A nanobody against ribosomal subunit interface protein: design review

The starting design was a 126-residue nanobody (VHH), modelled lying across the strands of ribosomal subunit interface protein and reaching an adjoining loop and helix. All structures and binding outcomes here were computed, not measured.

Target: MTIQLNTDKNLTVHQEYEEKIKGMIKEGIGKFDDLITRLEVHLSDENGSKEGLDDKRCLLEARISGREPVAVSSLGNNYDLAIHGAIAKLKSKLETIAGKLKAH

Starting design: QVQLVETGGGLVQPGGSLRLSCTASGFTFSKYAMRWVRQAPGKGLEWLSGIAAKGNFTTYADSVKGRFTISRDNAKNTLYLQMNSLQPDDTAVYFCAAEKTTDIDMGFGLEDYDYWGQGTQVTVSS

Numbering is sequential along each chain, with no antibody scheme. The binder's CDR3 ran along the target strand bearing Ala71 and Ser73 and set acidic side chains against target Arg57, Lys89 and Lys100. CDR2 covered target Leu59, Glu61 and Arg63, while framework Asp62 paired with target Arg38 and Arg63. At the target's loop, binder Arg35, Trp47 and Tyr113 surrounded Glu68. Each round mutated the best design so far, called the template.

Round 1. Isoleucine went in place of Thr59, a CDR2 residue that hydrogen-bonded to target Glu61 and Arg63. Predicted binding was on par with that of the template, which was kept. Isoleucine rested against target Glu61, Arg63 and Pro69, and binder Glu111 gained a salt bridge to target Arg67. These contacts may have offset the lost hydrogen bonds.

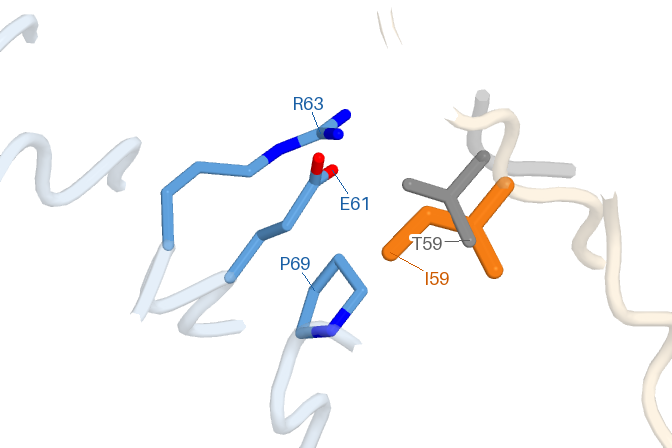
Isoleucine in place of Thr59 beside target Glu61, Arg63 and Pro69, with the old side chain gray, the new one orange and target residues blue. Throughout, dashed lines are the polar contacts of just the one model drawn; only those that persist from model to model count as bonds in the text.

Round 2. Glutamine was put in place of Asp103 in CDR3, which made a salt bridge to target Arg57 and a hydrogen bond to Ser73. The computed consequence for complex formation was a loss, and the template stayed. The variant could not be placed reliably on the target, so the value of a negative charge facing Arg57 remained an inference.

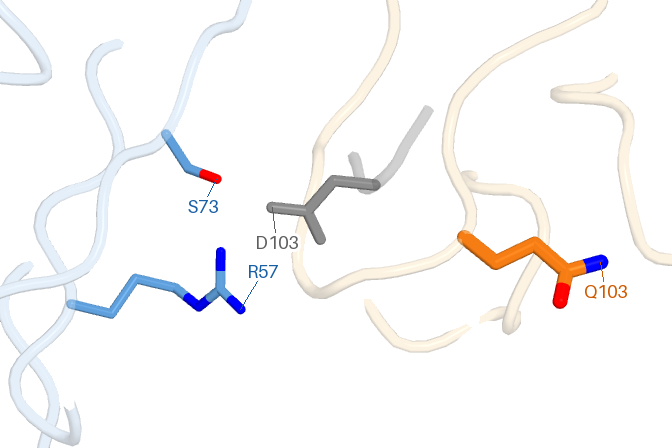
Glutamine in place of Asp103, laid onto the template's pose beside target Arg57 and Ser73.

Round 3. Asparagine in place of Arg35 in CDR1 was combined with glutamate in place of Gly107 in CDR3. Both old residues held target Glu68, the arginine by a salt bridge and the glycine through its backbone. The modelled interaction lost strength against the template, and neither mutation was kept. Asn35 only grazed Glu68, while Glu107 paired with target Lys93. The binder shifted, gaining contacts with target Ala71 but parting its Asp103 from target Arg57 and its Ile104 from target Leu59 and Ser73. The new salt bridge apparently did not repay these losses, though neither mutation could be blamed alone.

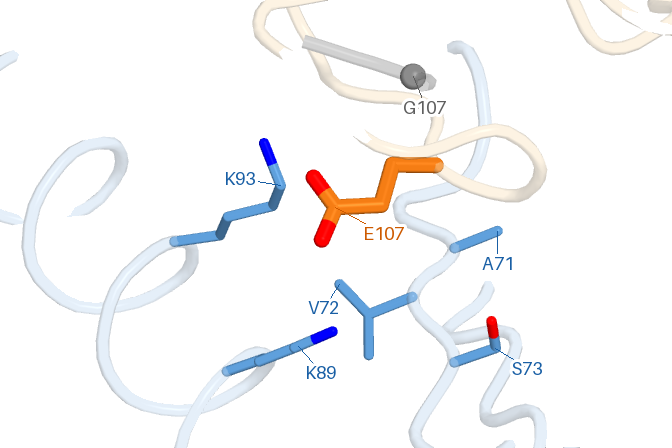
Glutamate in place of Gly107 near target Val72, Lys89 and Lys93, with the old binder laid onto the new pose.

Round 4. Phenylalanine went in place of Ile104 in CDR3, which lay against target Arg57, Leu59 and Ser73. The interface was predicted to become weaker, so the template stood. The ring reached Arg57 and Ser73 but missed Leu59, although neighbouring binder residues gained some packing. A rigid aromatic side chain probably fitted this patch less well than an aliphatic one.

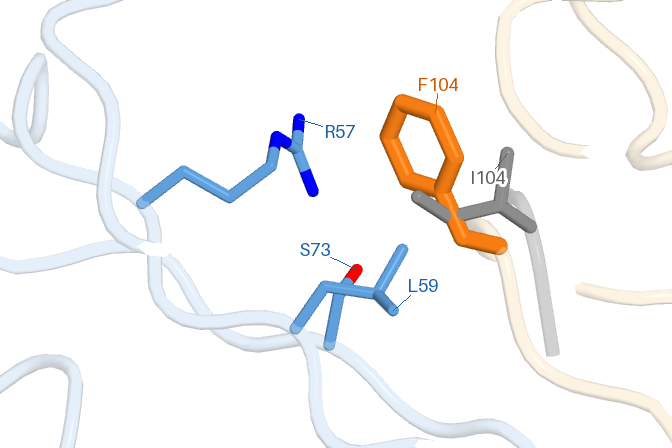
Phenylalanine in place of Ile104, with target Arg57, Leu59 and Ser73.

Round 5. Methionine in place of Ile104 came with glutamine in place of Phe108, also in CDR3. The isoleucine covered the patch just described; the phenylalanine leaned on target Lys93 and made a backbone hydrogen bond to Lys100. Predicted binding was better than the template's, and this variant became the template. Met104 kept the isoleucine's contacts, including Leu59, perhaps because its flexible chain could follow the surface. Gln108 gave up Lys93 but added a backbone hydrogen bond to target Arg67, which also paired with binder Glu111. The credit could not be divided between the mutations.

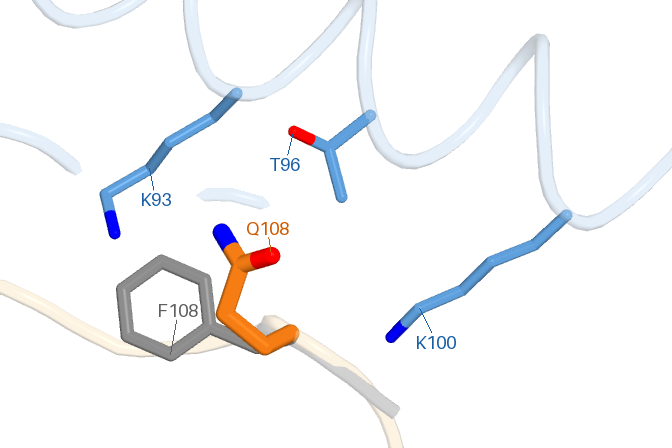
Glutamine in place of Phe108, with target Lys93, Thr96 and Lys100.

Round 6. Tyrosine was tried in place of Phe57, the CDR2 ring lying over target Leu59, Glu61 and Ala71. It made no clear difference to computed complex formation and was not carried forward. The ring still covered Leu59 and Ala71 and now hydrogen-bonded to Glu61. That bond may only have repaid the cost of taking polar groups out of water.

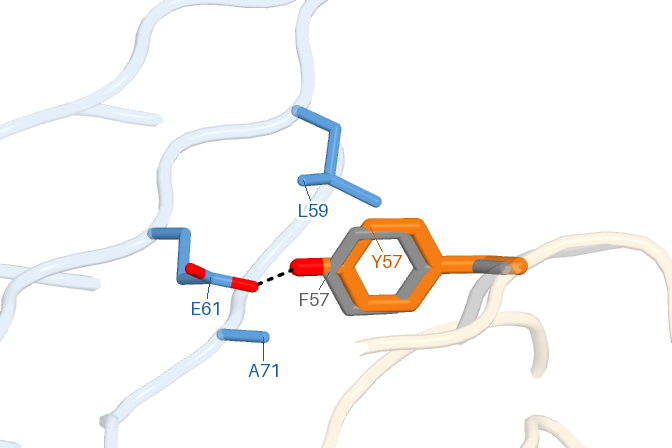
Tyrosine in place of Phe57, with target Leu59, Glu61 and Ala71.

Round 7. CDR3 received phenylalanine in place of Met106 and histidine in place of Leu110. Met106 bonded backbone to backbone with target Ala71, and Leu110 just brushed target Glu68. The predicted interaction lost strength, and the template was retained. Phe106 kept the backbone bond and added packing against Ala71, while His110 found no lasting partner. Binder Glu111 lost its salt bridge to target Lys100, a possible cause that could not be traced to either mutation.

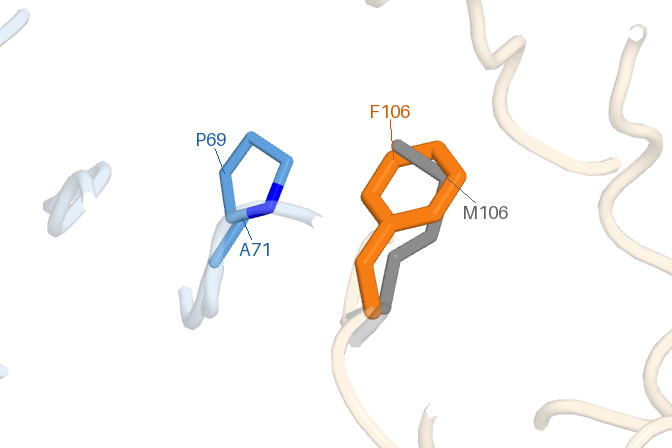
Phenylalanine in place of Met106, with target Pro69 and Ala71.

Round 8. Glutamate went in place of Thr102, a CDR3 residue with no persistent contact with the target. The interface was predicted to become stronger, and the mutation joined the template. Glu102 had no regular partner either, so the contacts did not explain the gain. Longer-range attraction to the target's basic residues was one possibility.

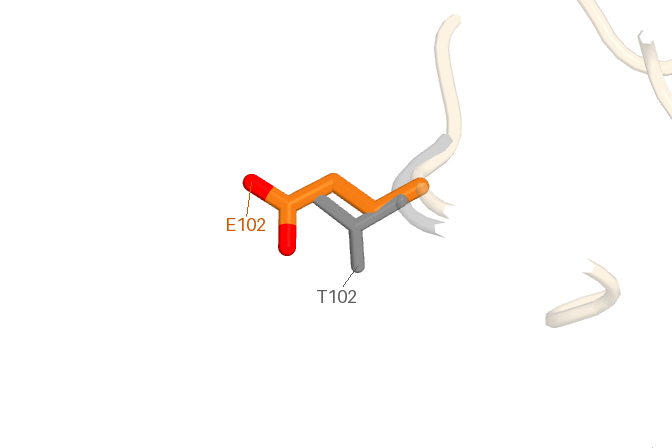
Glutamate in place of Thr102, with no target residue near enough to draw.

Round 9. Isoleucine was put in place of Phe57, which spanned target Leu59, Glu61 and Ala71. Computed binding was far worse than that of the template, which stayed. Isoleucine reached only Leu59. Binder Thr59 traded its hydrogen bonds for packing, and Met104 came away from target Ser73. The broad ring seemed to matter both for covering the strands and for seating other binder residues.

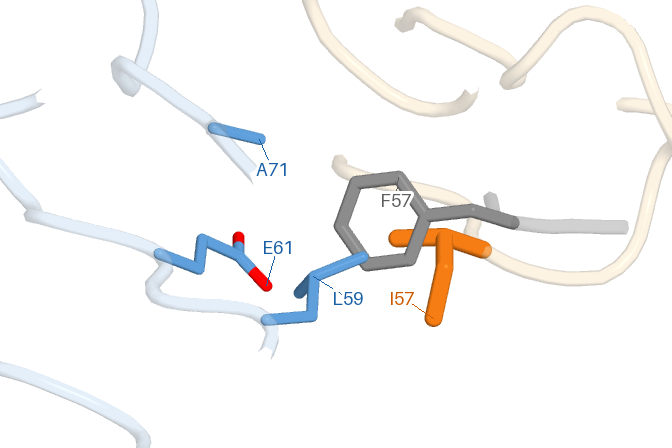
Isoleucine in place of Phe57, with target Leu59, Glu61 and Ala71.

Round 10. Glutamate was tried in place of Phe57, over the same target patch. The predicted consequence for complex formation was a large loss, and the mutation was dropped. No dependable pose emerged. Removing the ring and bringing a negative charge near target Glu61 probably both hurt.

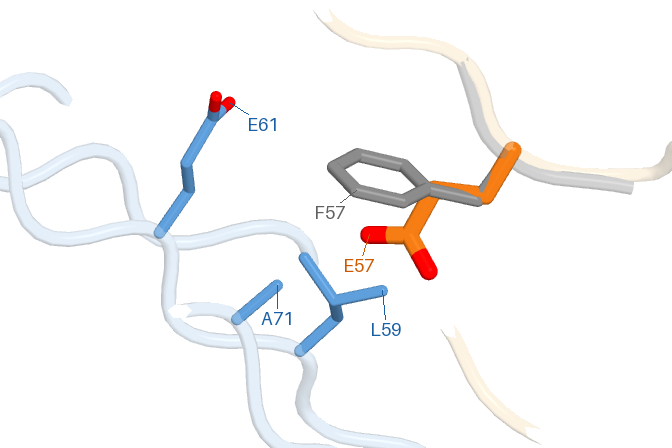
Glutamate in place of Phe57, laid onto the template's pose beside target Leu59, Glu61 and Ala71.

Round 11. Asparagine went in place of Tyr113 in CDR3, which lay against target Glu68 and hydrogen-bonded to it. The modelled interaction lost a great deal of strength, leaving the template unchanged. Asn113 made no sustained contact with the target, although binder Met106 gained packing against target Ala71. Either the missing hydrogen bond or the missing bulk could have been responsible.

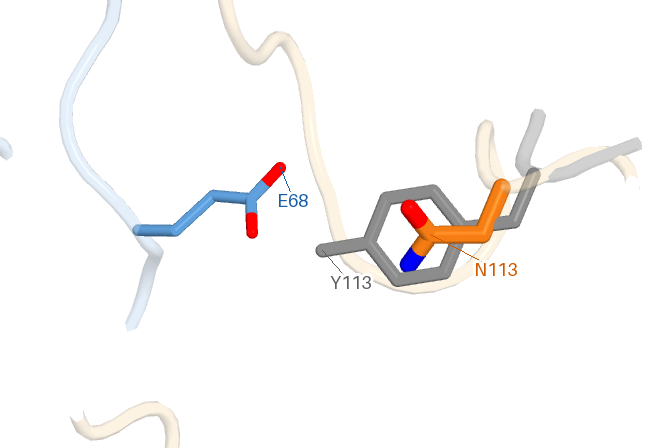
Asparagine in place of Tyr113, with target Glu68.

Round 12. Alanine was put in place of Thr59, the hydrogen-bond partner of target Glu61 and Arg63. The interface was predicted to become much weaker, and threonine stayed. Alanine scarcely reached target Glu61 and Pro69, and binder Asp62 lost its salt bridge to target Arg38. Since isoleucine had been tolerated, the position appeared to need either hydrogen bonds or enough bulk to pack, and alanine supplied neither.

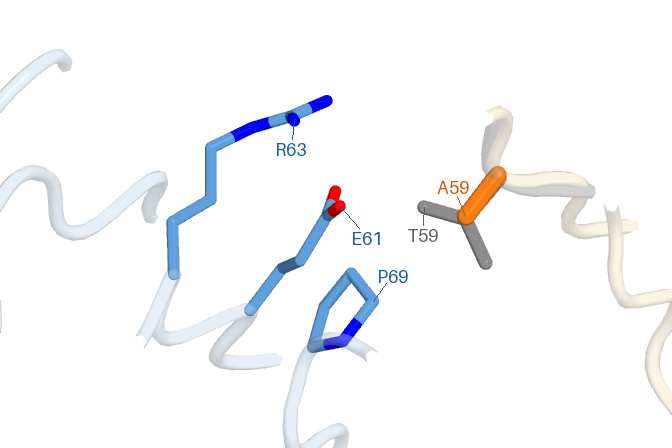
Alanine in place of Thr59, with target Glu61, Arg63 and Pro69.

Round 13. Phenylalanine in place of Met106, the backbone partner of target Ala71, was now tried alone. Predicted binding was worse than that of the template, which was kept. As in round 7, the backbone bond survived and the ring lay against Ala71, so the contacts left the loss unexplained. This mutation could have accounted for that earlier result without any help from His110.

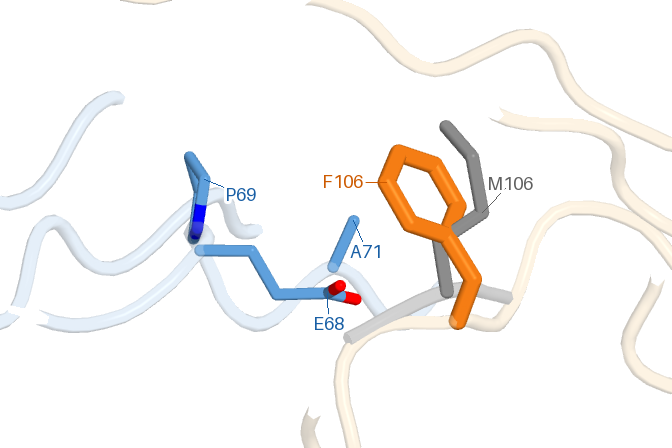
Phenylalanine in place of Met106, with target Glu68, Pro69 and Ala71.

Round 14. Methionine went in place of Tyr113, whose side chain touched and hydrogen-bonded to target Glu68. The computed consequence for complex formation was a gain, and the variant became the template. Met113 hardly met Glu68, but the backbone of binder Gly109 now bonded to it, while Gln108 lost its bond to target Arg67. The tyrosine's hydrogen bond thus looked dispensable. Read with round 11, this suggested that a large, mostly nonpolar side chain here helped shape CDR3.

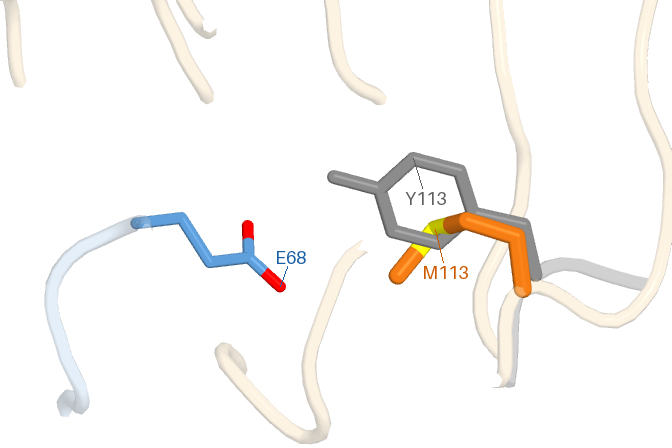
Methionine in place of Tyr113, with target Glu68.

Round 15. Glutamate was tried in place of Asp105 in CDR3, which touched target Val72, hydrogen-bonded to the backbone of Ser73 and paired with Lys89. The predicted interaction lost strength against the template, so aspartate stayed. Glutamate kept the packing and the salt bridge but not the hydrogen bond. Its extra methylene probably put the carboxylate out of position for the strand.

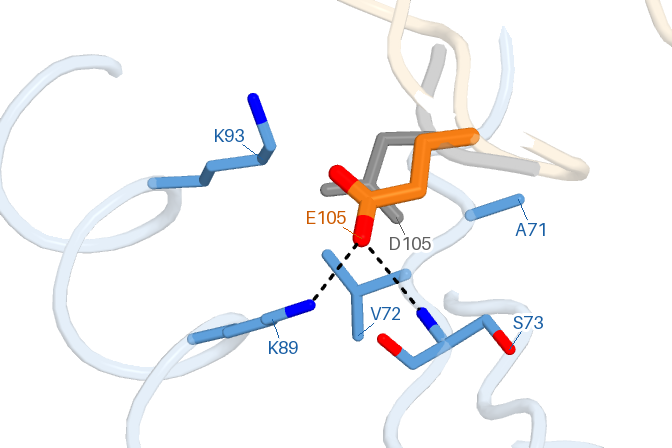
Glutamate in place of Asp105, with target Val72, Ser73, Lys89 and Lys93.

Round 16. Arginine went in place of Asp105, between target Ser73 and Lys89. The interface was predicted to become far weaker, and the template stood. The variant had no trustworthy pose from which to read contacts. A long, positive side chain would be expected to repel Lys89 where aspartate had attracted it.

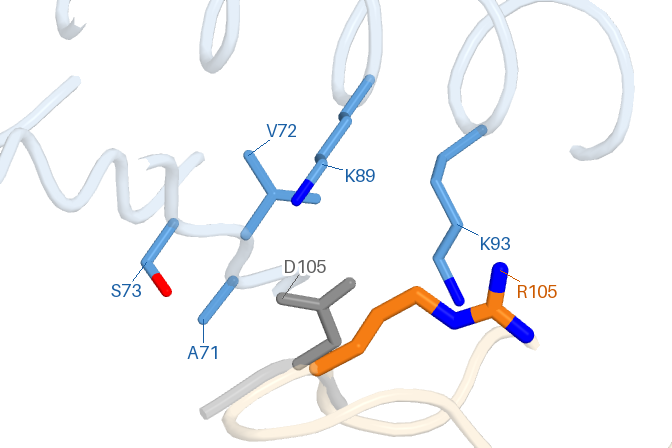
Arginine in place of Asp105, laid onto the template's pose beside target Val72, Ser73, Lys89 and Lys93.

Round 17. Tyrosine in place of Asp103 was combined with alanine in place of Gly109, both in CDR3. The aspartate held target Arg57 and Ser73, and the glycine's backbone held target Glu68. Computed binding was far worse than the template's, and neither mutation was kept. The variant's placement was uncertain. Losing the charge fitted round 2, and alanine may have restricted the loop's backbone, but the effects were not separated.

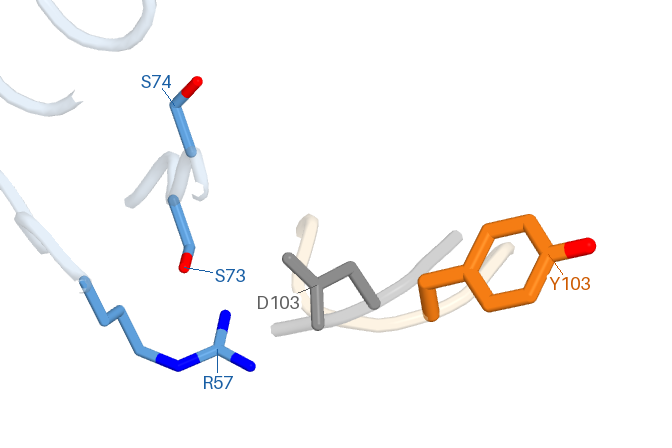
Tyrosine in place of Asp103, with target Arg57, Ser73 and Ser74.

The best design was that of round 14, which carried Glu102, Met104, Gln108 and Met113 and ranked far above the start in predicted binding. Its interface was modelled with confidence.

Final design: QVQLVETGGGLVQPGGSLRLSCTASGFTFSKYAMRWVRQAPGKGLEWLSGIAAKGNFTTYADSVKGRFTISRDNAKNTLYLQMNSLQPDDTAVYFCAAEKTEDMDMGQGLEDMDYWGQGTQVTVSS

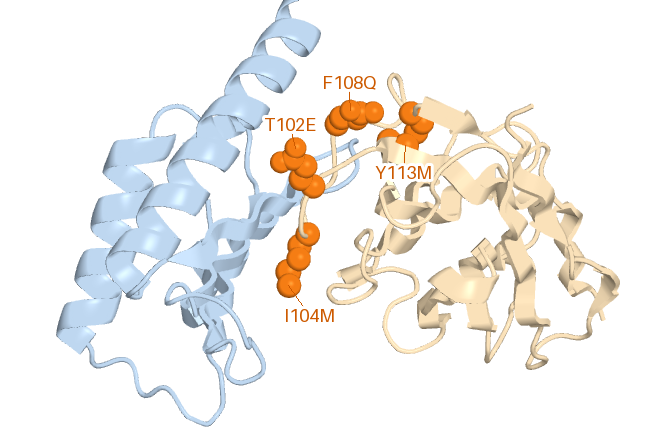
The final complex, with the target pale blue, the binder pale orange and the side chains that differ from the start as orange spheres.

Against this target, the predictions favored an acidic CDR3. Aspartate was preferred at binder position 103, facing target Arg57, and at 105, where length appeared to matter as well as charge in reaching both target Ser73 and Lys89. Glutamate at 102 helped without a steady contact. The salt bridges of binder Arg35, Asp62, Glu111 and Asp112 were present in the best design, though none was tested alone.

For packing, the predictions favored an aromatic ring at binder position 57, threonine or the similarly branched isoleucine at 59, and an aliphatic or methionine side chain at 104 that reached target Leu59. Methionine did best of the residues tried at 106 and 113, while Met104 and Gln108 were supported as an improvement only together. The choices to avoid were isoleucine or glutamate at 57, alanine at 59, asparagine at 113, phenylalanine at 104 or 106, and any change that removed the negative charge at 103 or reversed it at 105.